Mutating a minibinder against Streptomyces ketosteroid isomerase

Target, ketosteroid isomerase from Streptomyces: MAAVREAFQRWEAGGSFYDILSDDAVWTITGTSPIAGTYTGRQQFLDEVIDPLSDRLSVFVKPTVRGLWVDGDTVFAEWDGHGVAKDGHPYDMTYSWILHMKDGRVTRAVAFLDDNVVTDLWERVPAGR

Starting minibinder, 63 residues: MSERERLLAELERALAFAPVGREETLAFFRSGKPSLETLRPFLEFQRPLAAIHEEYERRRRRR

In silico complex, binder last:
Amino acid sequence: MAAVREAFQRWEAGGSFYDILSDDAVWTITGTSPIAGTYTGRQQFLDEVIDPLSDRLSVFVKPTVRGLWVDGDTVFAEWDGHGVAKDGHPYDMTYSWILHMKDGRVTRAVAFLDDNVVTDLWERVPAGR
Amino acid sequence: MSERERLLAELERALAFAPVGREETLAFFRSGKPSLETLRPFLEFQRPLAAIHEEYERRRRRR
């Protein structure tokens, strides 16, 4: 839990959460949005999920943690993200993450989110605008 | 029906409209590794997401 809390704190201060991922971390984004799927490796996740999202934002996501709890080697994170899309509309999201930990790093994660927010953003703000 | 069994049934229903990751998540909670004290708050978070997804799918199917 300490590693995850510190990663969120770094993110809130302008750093990156995703440095806590192991190189071979596997992320599943649940649901039906354009980013739903399973991503193998930190770099694929950054390239195919985080970068496409950030490219659509003028103000990048700032996290607000609502709760962290641990059960064995698993950390559960409930948090809200706020940013501003390049078309000026707010990006307001609620996330639930299941983070499987090994040696202080995330090796497997499952993310739950409001699919409609992502789908709407993709439709309103095409890539590269 | 035990509280765990009841909550797992509700979780299965909550994830019905979110097919990617559904089976992995259900298998994890059904394994018994997460405690009941973990399942309860996790499910509380999933309920509003499930309501959003269910309403969206109902509208799409009725168009």

The site lay across the target's strands and neighboring loops. Target Trp69, Phe76, Ile98 and Phe112 offered a greasy surface, with Asp71, Asp114, Asp115 and a loop around Gly31 providing polar partners. The binder's first helix touched target Phe112, the following loop lay along the Gly31 loop, and its second and third helices covered the strands.

Every structure here, and every gain, loss or tie, was computed rather than measured. Each mutant was made from, and compared with, the reference, meaning the best design up to that point. Mutations always refer to the binder.

Mutant 1. Phe42Val was predicted to be a weaker binder than the reference. In the third helix, Phe42 had rested against target Phe76, Ile98 and Phe112, whereas the mutant could not be placed reliably. A short valine probably left too much of that patch uncovered in this setting.

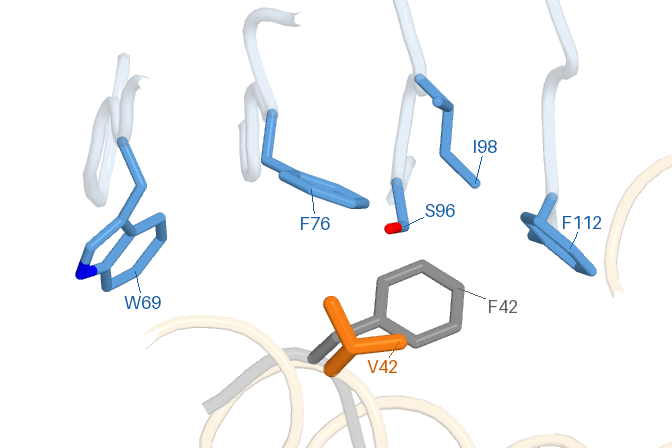
Phe42Val near target Phe76, Ile98 and Phe112, with the old side chain gray, the new one orange and target residues blue. In every panel, a dashed line is a polar contact in that particular model; the text follows the consensus of the predictions, so the two can differ.

Mutant 2. Phe29Tyr + Pro34Asp + His53Gln was set against the reference, and its computed binding was far inferior. Phe29 had leaned on target Phe76, Pro34 had grazed target Asp71, and His53 had hydrogen-bonded to target Asp115. No dependable arrangement emerged. Burying a hydroxyl, bringing two acids together or disturbing the histidine's bond could each have contributed.

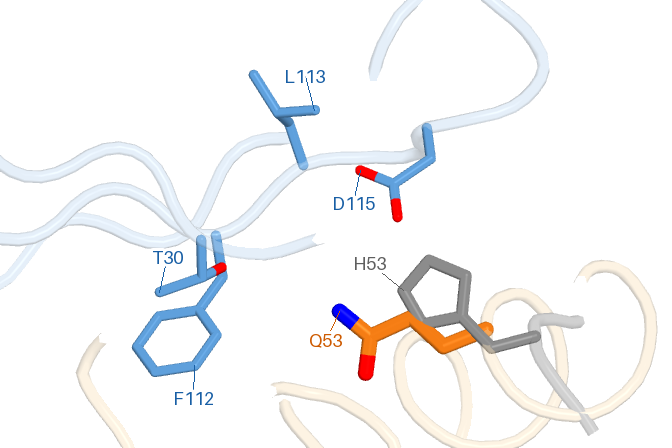
His53Gln near target Phe112, Leu113 and Asp115.

Mutant 3. According to the prediction, Gly21Thr + Phe45Leu + Leu49Ile bound far worse than the reference. Gly21 had brushed target Thr28 and Thr30, while Phe45 had met target Glu78 and Leu49 had met target Phe112 and Leu113. The mutant's position was uncertain. Threonine restricts a loop more than glycine does, and the other mutations reshaped the third helix's contact face, so several causes were plausible.

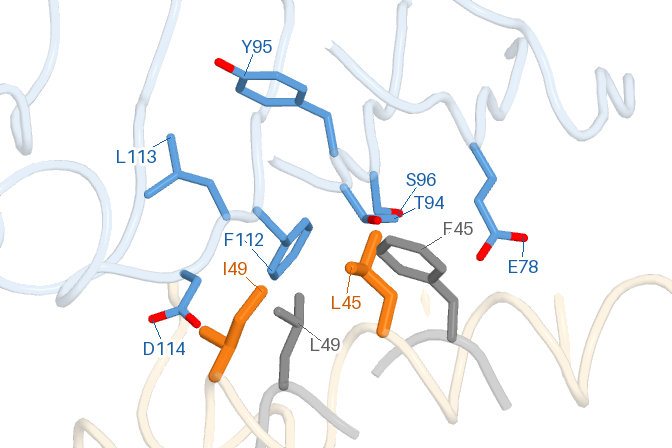
Phe45Leu + Leu49Ile near target Glu78, Phe112 and Leu113.

Mutant 4. Modelled engagement of the target by Leu15Met persisted essentially unchanged. Methionine sat against target Phe112 as leucine had, and binder Phe29 picked up target Ile98. This first-helix position apparently accepted either hydrophobic side chain. Leu15 stayed.

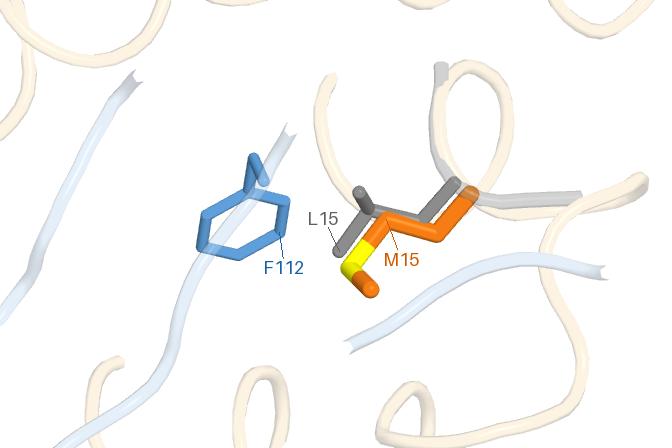
Leu15Met beside target Phe112.

Mutant 5. The computed call for Phe29Met + Pro34Val + Thr38Ile was a loss. Met29 kept the contact with target Phe76, Val34 joined it there, and Ile38 added target Trp69. However, isoleucine lacks the hydroxyl that Thr38 had offered target Asp71, and binder Ser35 also lost a hydrogen bond to that aspartate. Extra greasy contact seemingly failed to repay the lost polar bonds.

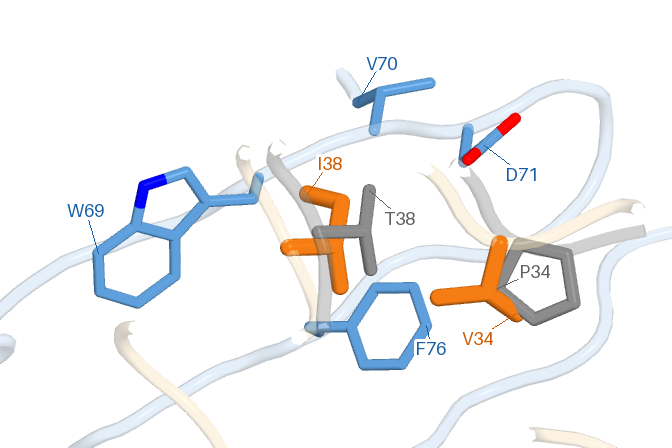
Thr38Ile + Pro34Val near target Trp69, Asp71 and Phe76.

Mutant 6. Leu15Arg + Lys33Pro + Phe45Gln was predicted to be a far weaker binder. Leu15 had touched target Phe112, Phe45 had touched target Glu78, and Lys33 had only skimmed target Asp71. The model did not settle on a complex. Turning two hydrophobic interface residues polar was a likely cause, although the new proline could also have distorted its loop.

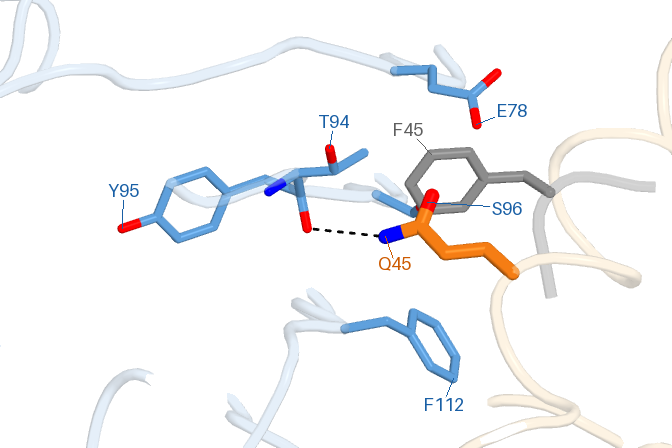
Phe45Gln near target Glu78, Tyr95 and Phe112.

Mutant 7. Set against the reference, Ala18Gln + Pro19Ile + Gln46Ala was about level in predicted binding. Where alanine had hardly reached the target, Gln18 hydrogen-bonded to target Thr30 and the backbone of Gly31. Ile19 kept proline's contact with target Thr32. Ala46 lost target Phe112, as did binder Leu49, though binder Phe45 gained it. Gains and losses may have cancelled, and nothing was kept.

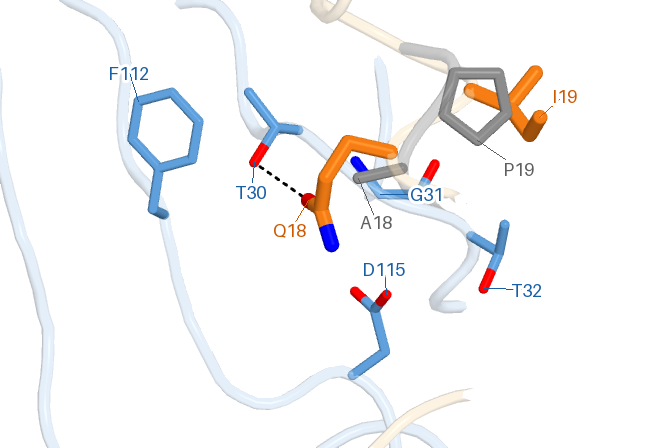
Ala18Gln + Pro19Ile near target Thr30, Gly31 and Thr32.

Mutant 8. According to the prediction, Thr38Leu bound worse than the reference. Thr38 had hydrogen-bonded to target Asp71 while touching Phe76, and the leucine version had no trustworthy placement. This single mutation supported the reading of mutant 5: the position seemed to need a small hydroxyl-bearing residue more than added hydrophobic bulk.

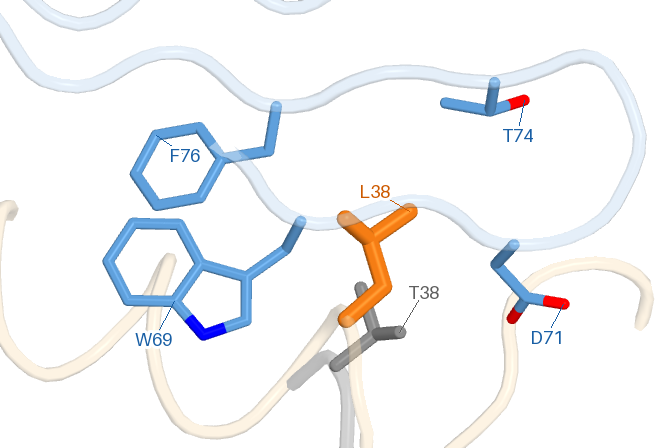
Thr38Leu near target Trp69, Asp71 and Phe76.

Mutant 9. Computed engagement by Glu24Gln + Leu49Gln + Ile52Leu waned. Gln24 preserved the hydrogen bond to target Thr28. Gln49, however, gave up leucine's snug fit on target Phe112 and Leu113, and Leu52 no longer rested on target Asp114. Binder His53 also sat less closely on target Asp115. Loosening along the third helix was the likeliest explanation.

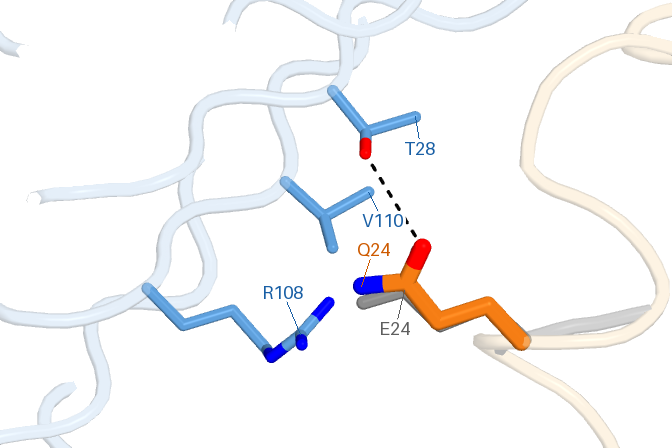
Glu24Gln near target Thr28, Arg108 and Val110.

Mutant 10. The predicted call for Ala18Gln + Phe28Tyr + Ile52Arg was a gain. Gln18 again hydrogen-bonded to target Thr30. Tyr28 kept a ring against target Phe76 and His100 and turned a simple contact with Thr74 into a hydrogen bond. Arg52 formed a salt bridge with target Asp114, which isoleucine had merely touched. Each supplied a suitable polar partner, but their shares could not be separated. This design became the reference.

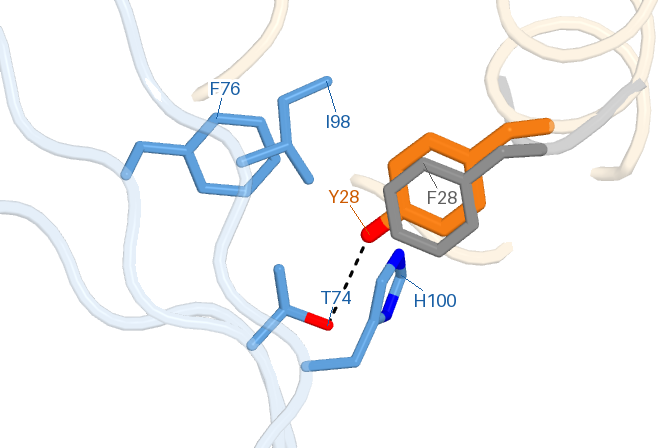
Phe28Tyr near target Thr74, Phe76 and His100.

Mutant 11. Ala14Val + Tyr28Asp + Gln46Ala was expected to be a weaker binder than the new reference. Position 14 stayed clear of the target. Asp28 gained a hydrogen bond to target His100 and a salt bridge with Arg108, but abandoned Thr74 and Phe76. Ala46 lost target Phe112, and binder Val20 lost its backbone bond to target Gly31. Since Gln46Ala had appeared in a neutral mutant, the missing ring was the stronger suspect.

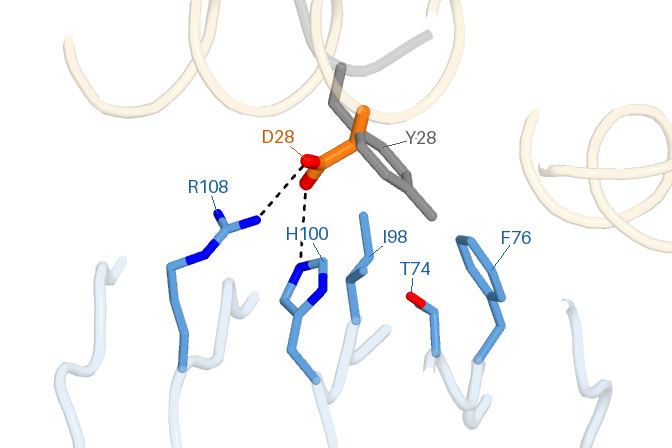
Tyr28Asp near target Phe76, His100 and Arg108.

Mutant 12. Beside the reference, Pro19Glu + Phe29Trp + Phe42Tyr was far inferior in modelled binding. Pro19 had lain against target Gly31 and Thr32, and both phenylalanines against target Phe76. No convincing complex was found. Enlarging two rings that shared one patch may have crowded it, though none of the mutations was tested alone.

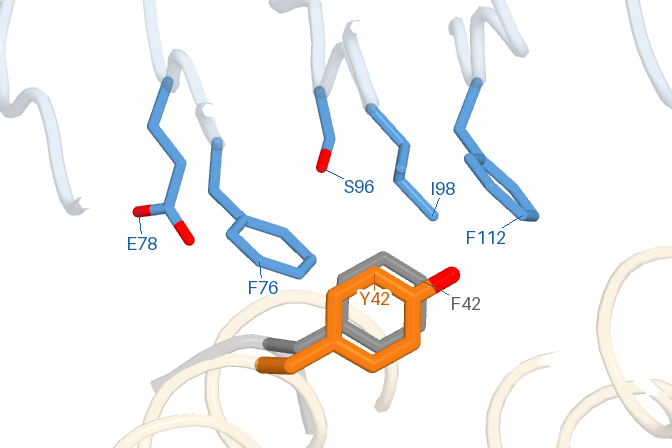
Phe42Tyr near target Phe76, Ile98 and Phe112.

Mutant 13. According to the prediction, Phe42Pro bound far worse, and its position on the target was unresolved. Besides removing the ring from target Phe76, Ile98 and Phe112, proline removed a backbone hydrogen-bond donor and probably bent the third helix.

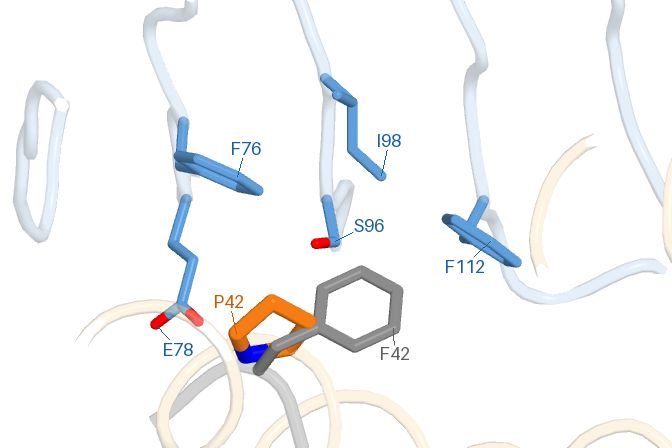
Phe42Pro near target Phe76, Ile98 and Phe112.

Mutant 14. Predicted engagement by Pro41Leu remained about the same. Leucine lay against target Trp69, as proline had. Elsewhere, binder Gln18 gained target Phe112, while Pro19 slipped off target Gly31 and His53 lost a hydrogen bond to the backbone of target Asp115. The reference was unchanged.

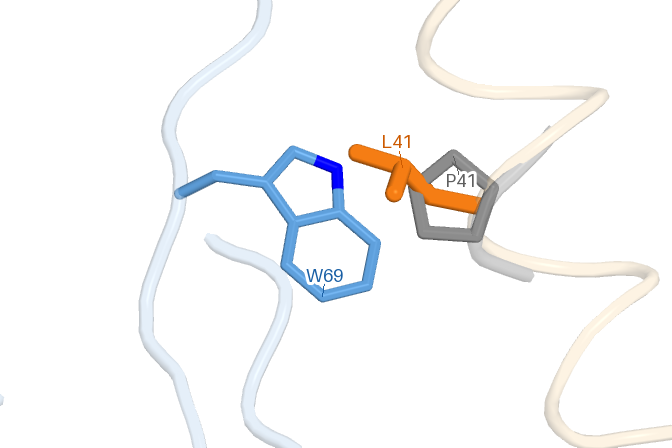
Pro41Leu beside target Trp69.

Mutant 15. The modelled call for Gln18Pro + Pro34Asp + Leu49Met was a loss. Met49 reached target Thr94 and Phe112, and Asp34, like proline, only grazed target Asp71. Pro18 touched target Thr32 but lost glutamine's bond to Thr30. Binder Pro19 also left the target loop, and Val20 lost its backbone bond to target Gly31. Disruption of this loop pairing probably outweighed anything methionine added.

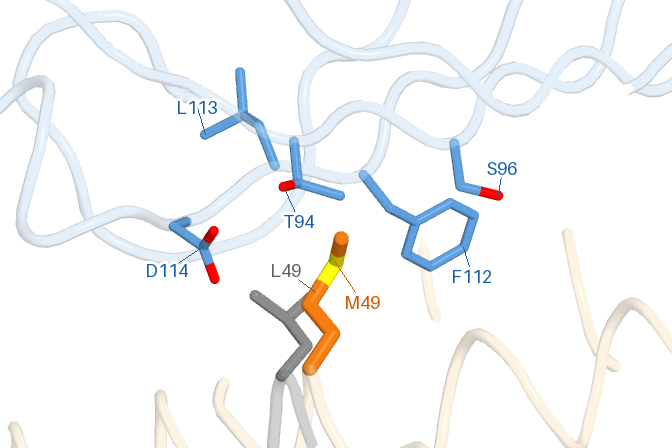
Leu49Met near target Thr94, Phe112 and Leu113.

Mutant 16. Ala9Arg + Pro19Glu + Phe42Val was predicted to be a stronger binder, and became the reference. Position 9 made no lasting target contact before or after. Glu19, which has the backbone NH that proline lacks, formed a backbone-to-backbone hydrogen bond with target Gly31, and binder Gln18 switched from Thr30 to that glycine's backbone. Val42 retained only target Phe76, while binder Phe29 shifted from Phe76 to Ile98. Valine alone had hurt the starting design, so the better-paired loop may have carried it, or the changed surroundings may have suited it.

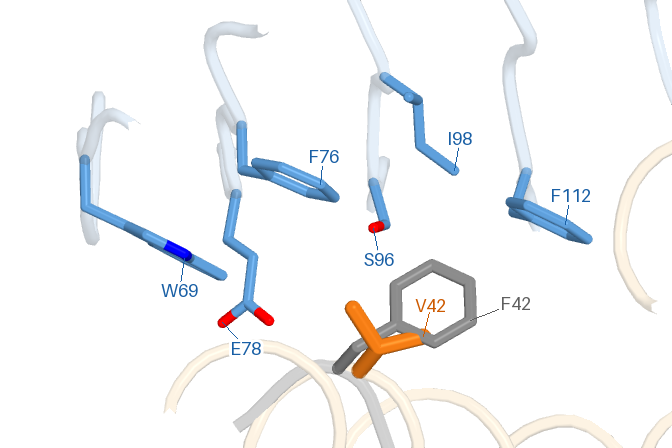
Phe42Val near target Phe76, Ile98 and Phe112.

Mutant 17. Against this reference, computed binding of Tyr28Glu + Ser35Thr + Phe45His was far inferior. Tyr28 had engaged target Thr74, Phe76 and His100, Ser35 had hydrogen-bonded to target Asp71, and Phe45 by now covered target Thr94, Tyr95, Ser96 and Phe112. The mutant could not be positioned with confidence. Making both aromatic anchors more polar was a plausible cause, in line with earlier losses involving these positions.

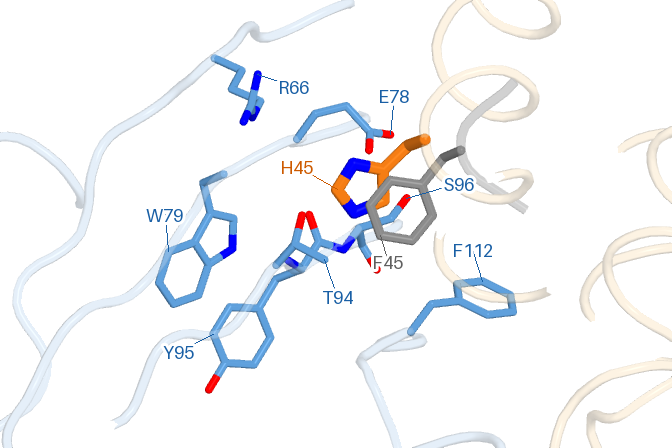
Phe45His near target Thr94, Tyr95, Ser96 and Phe112.

Mutant 18. According to the prediction, Pro41Leu bound better than the reference, and it was kept. Leucine again took over proline's contact with target Trp69. Binder Phe29 regained target Phe76, Phe45 regained Glu78, and Leu49 traded Leu113 for Phe112, while Thr38 sat less closely on Asp71. The same mutation had been neutral in mutant 14. Perhaps leucine let the helix settle once its neighbor was the smaller Val42, but the contacts did not establish this.

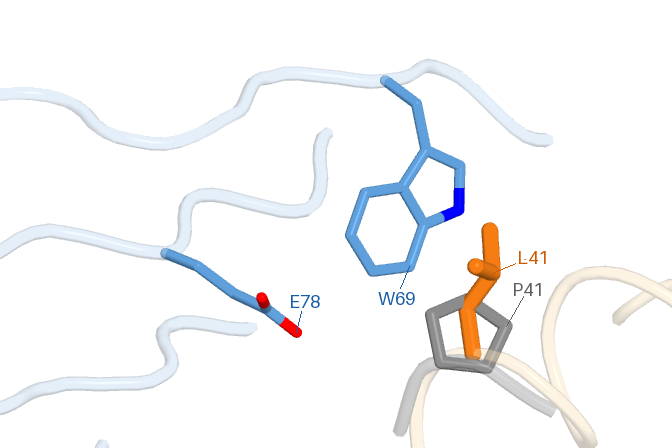
Pro41Leu near target Trp69 and Glu78.

The best design overall was mutant 18, carrying Ala9Arg + Ala18Gln + Pro19Glu + Phe28Tyr + Pro41Leu + Phe42Val + Ile52Arg. It was predicted to bind far better than the starting design, with a confidently modelled interface.

Final sequence: MSERERLLRELERALAFQEVGREETLAYFRSGKPSLETLRLVLEFQRPLAARHEEYERRRRRR

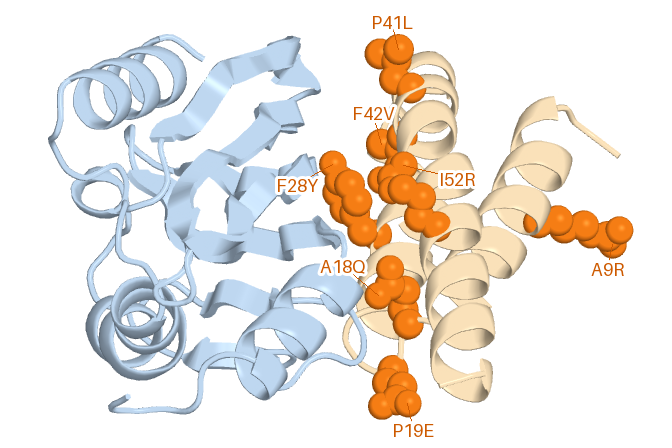
The whole final complex, with the target pale blue, the binder pale orange and side chains that differ from the start as orange spheres.

Taken together, the predictions favored a hydrophobic center with well-matched polar edges. In the center, that meant leucine or methionine at binder position 15 and leucine at 49 against target Phe112, an aromatic ring at 28 and phenylalanine at 29 around target Phe76, and phenylalanine at 45 over target Thr94 to Ser96. Leu41 against target Trp69 and Val42 against Phe76 were favored only in the later setting, so they are best considered together with their surroundings.

At the edges, the favored design paired the backbones of binder Glu19 and Val20 with target Gly31, helped by Gln18. It offered Ser35 and Thr38 to target Asp71, and the Tyr28 hydroxyl to target Thr74. Its charges were complementary, with binder Glu24 facing target Arg108, Arg52 facing Asp114 and Arg60 facing Glu123, while His53 hydrogen-bonded to target Asp115.

The predictions argued most directly against proline at binder position 42 and leucine at 38. With less certainty, because the mutations came in groups, they also disfavored acids at 28, polar residues at 15, 45 or 49, larger rings at 29 and 42, and proline at 18.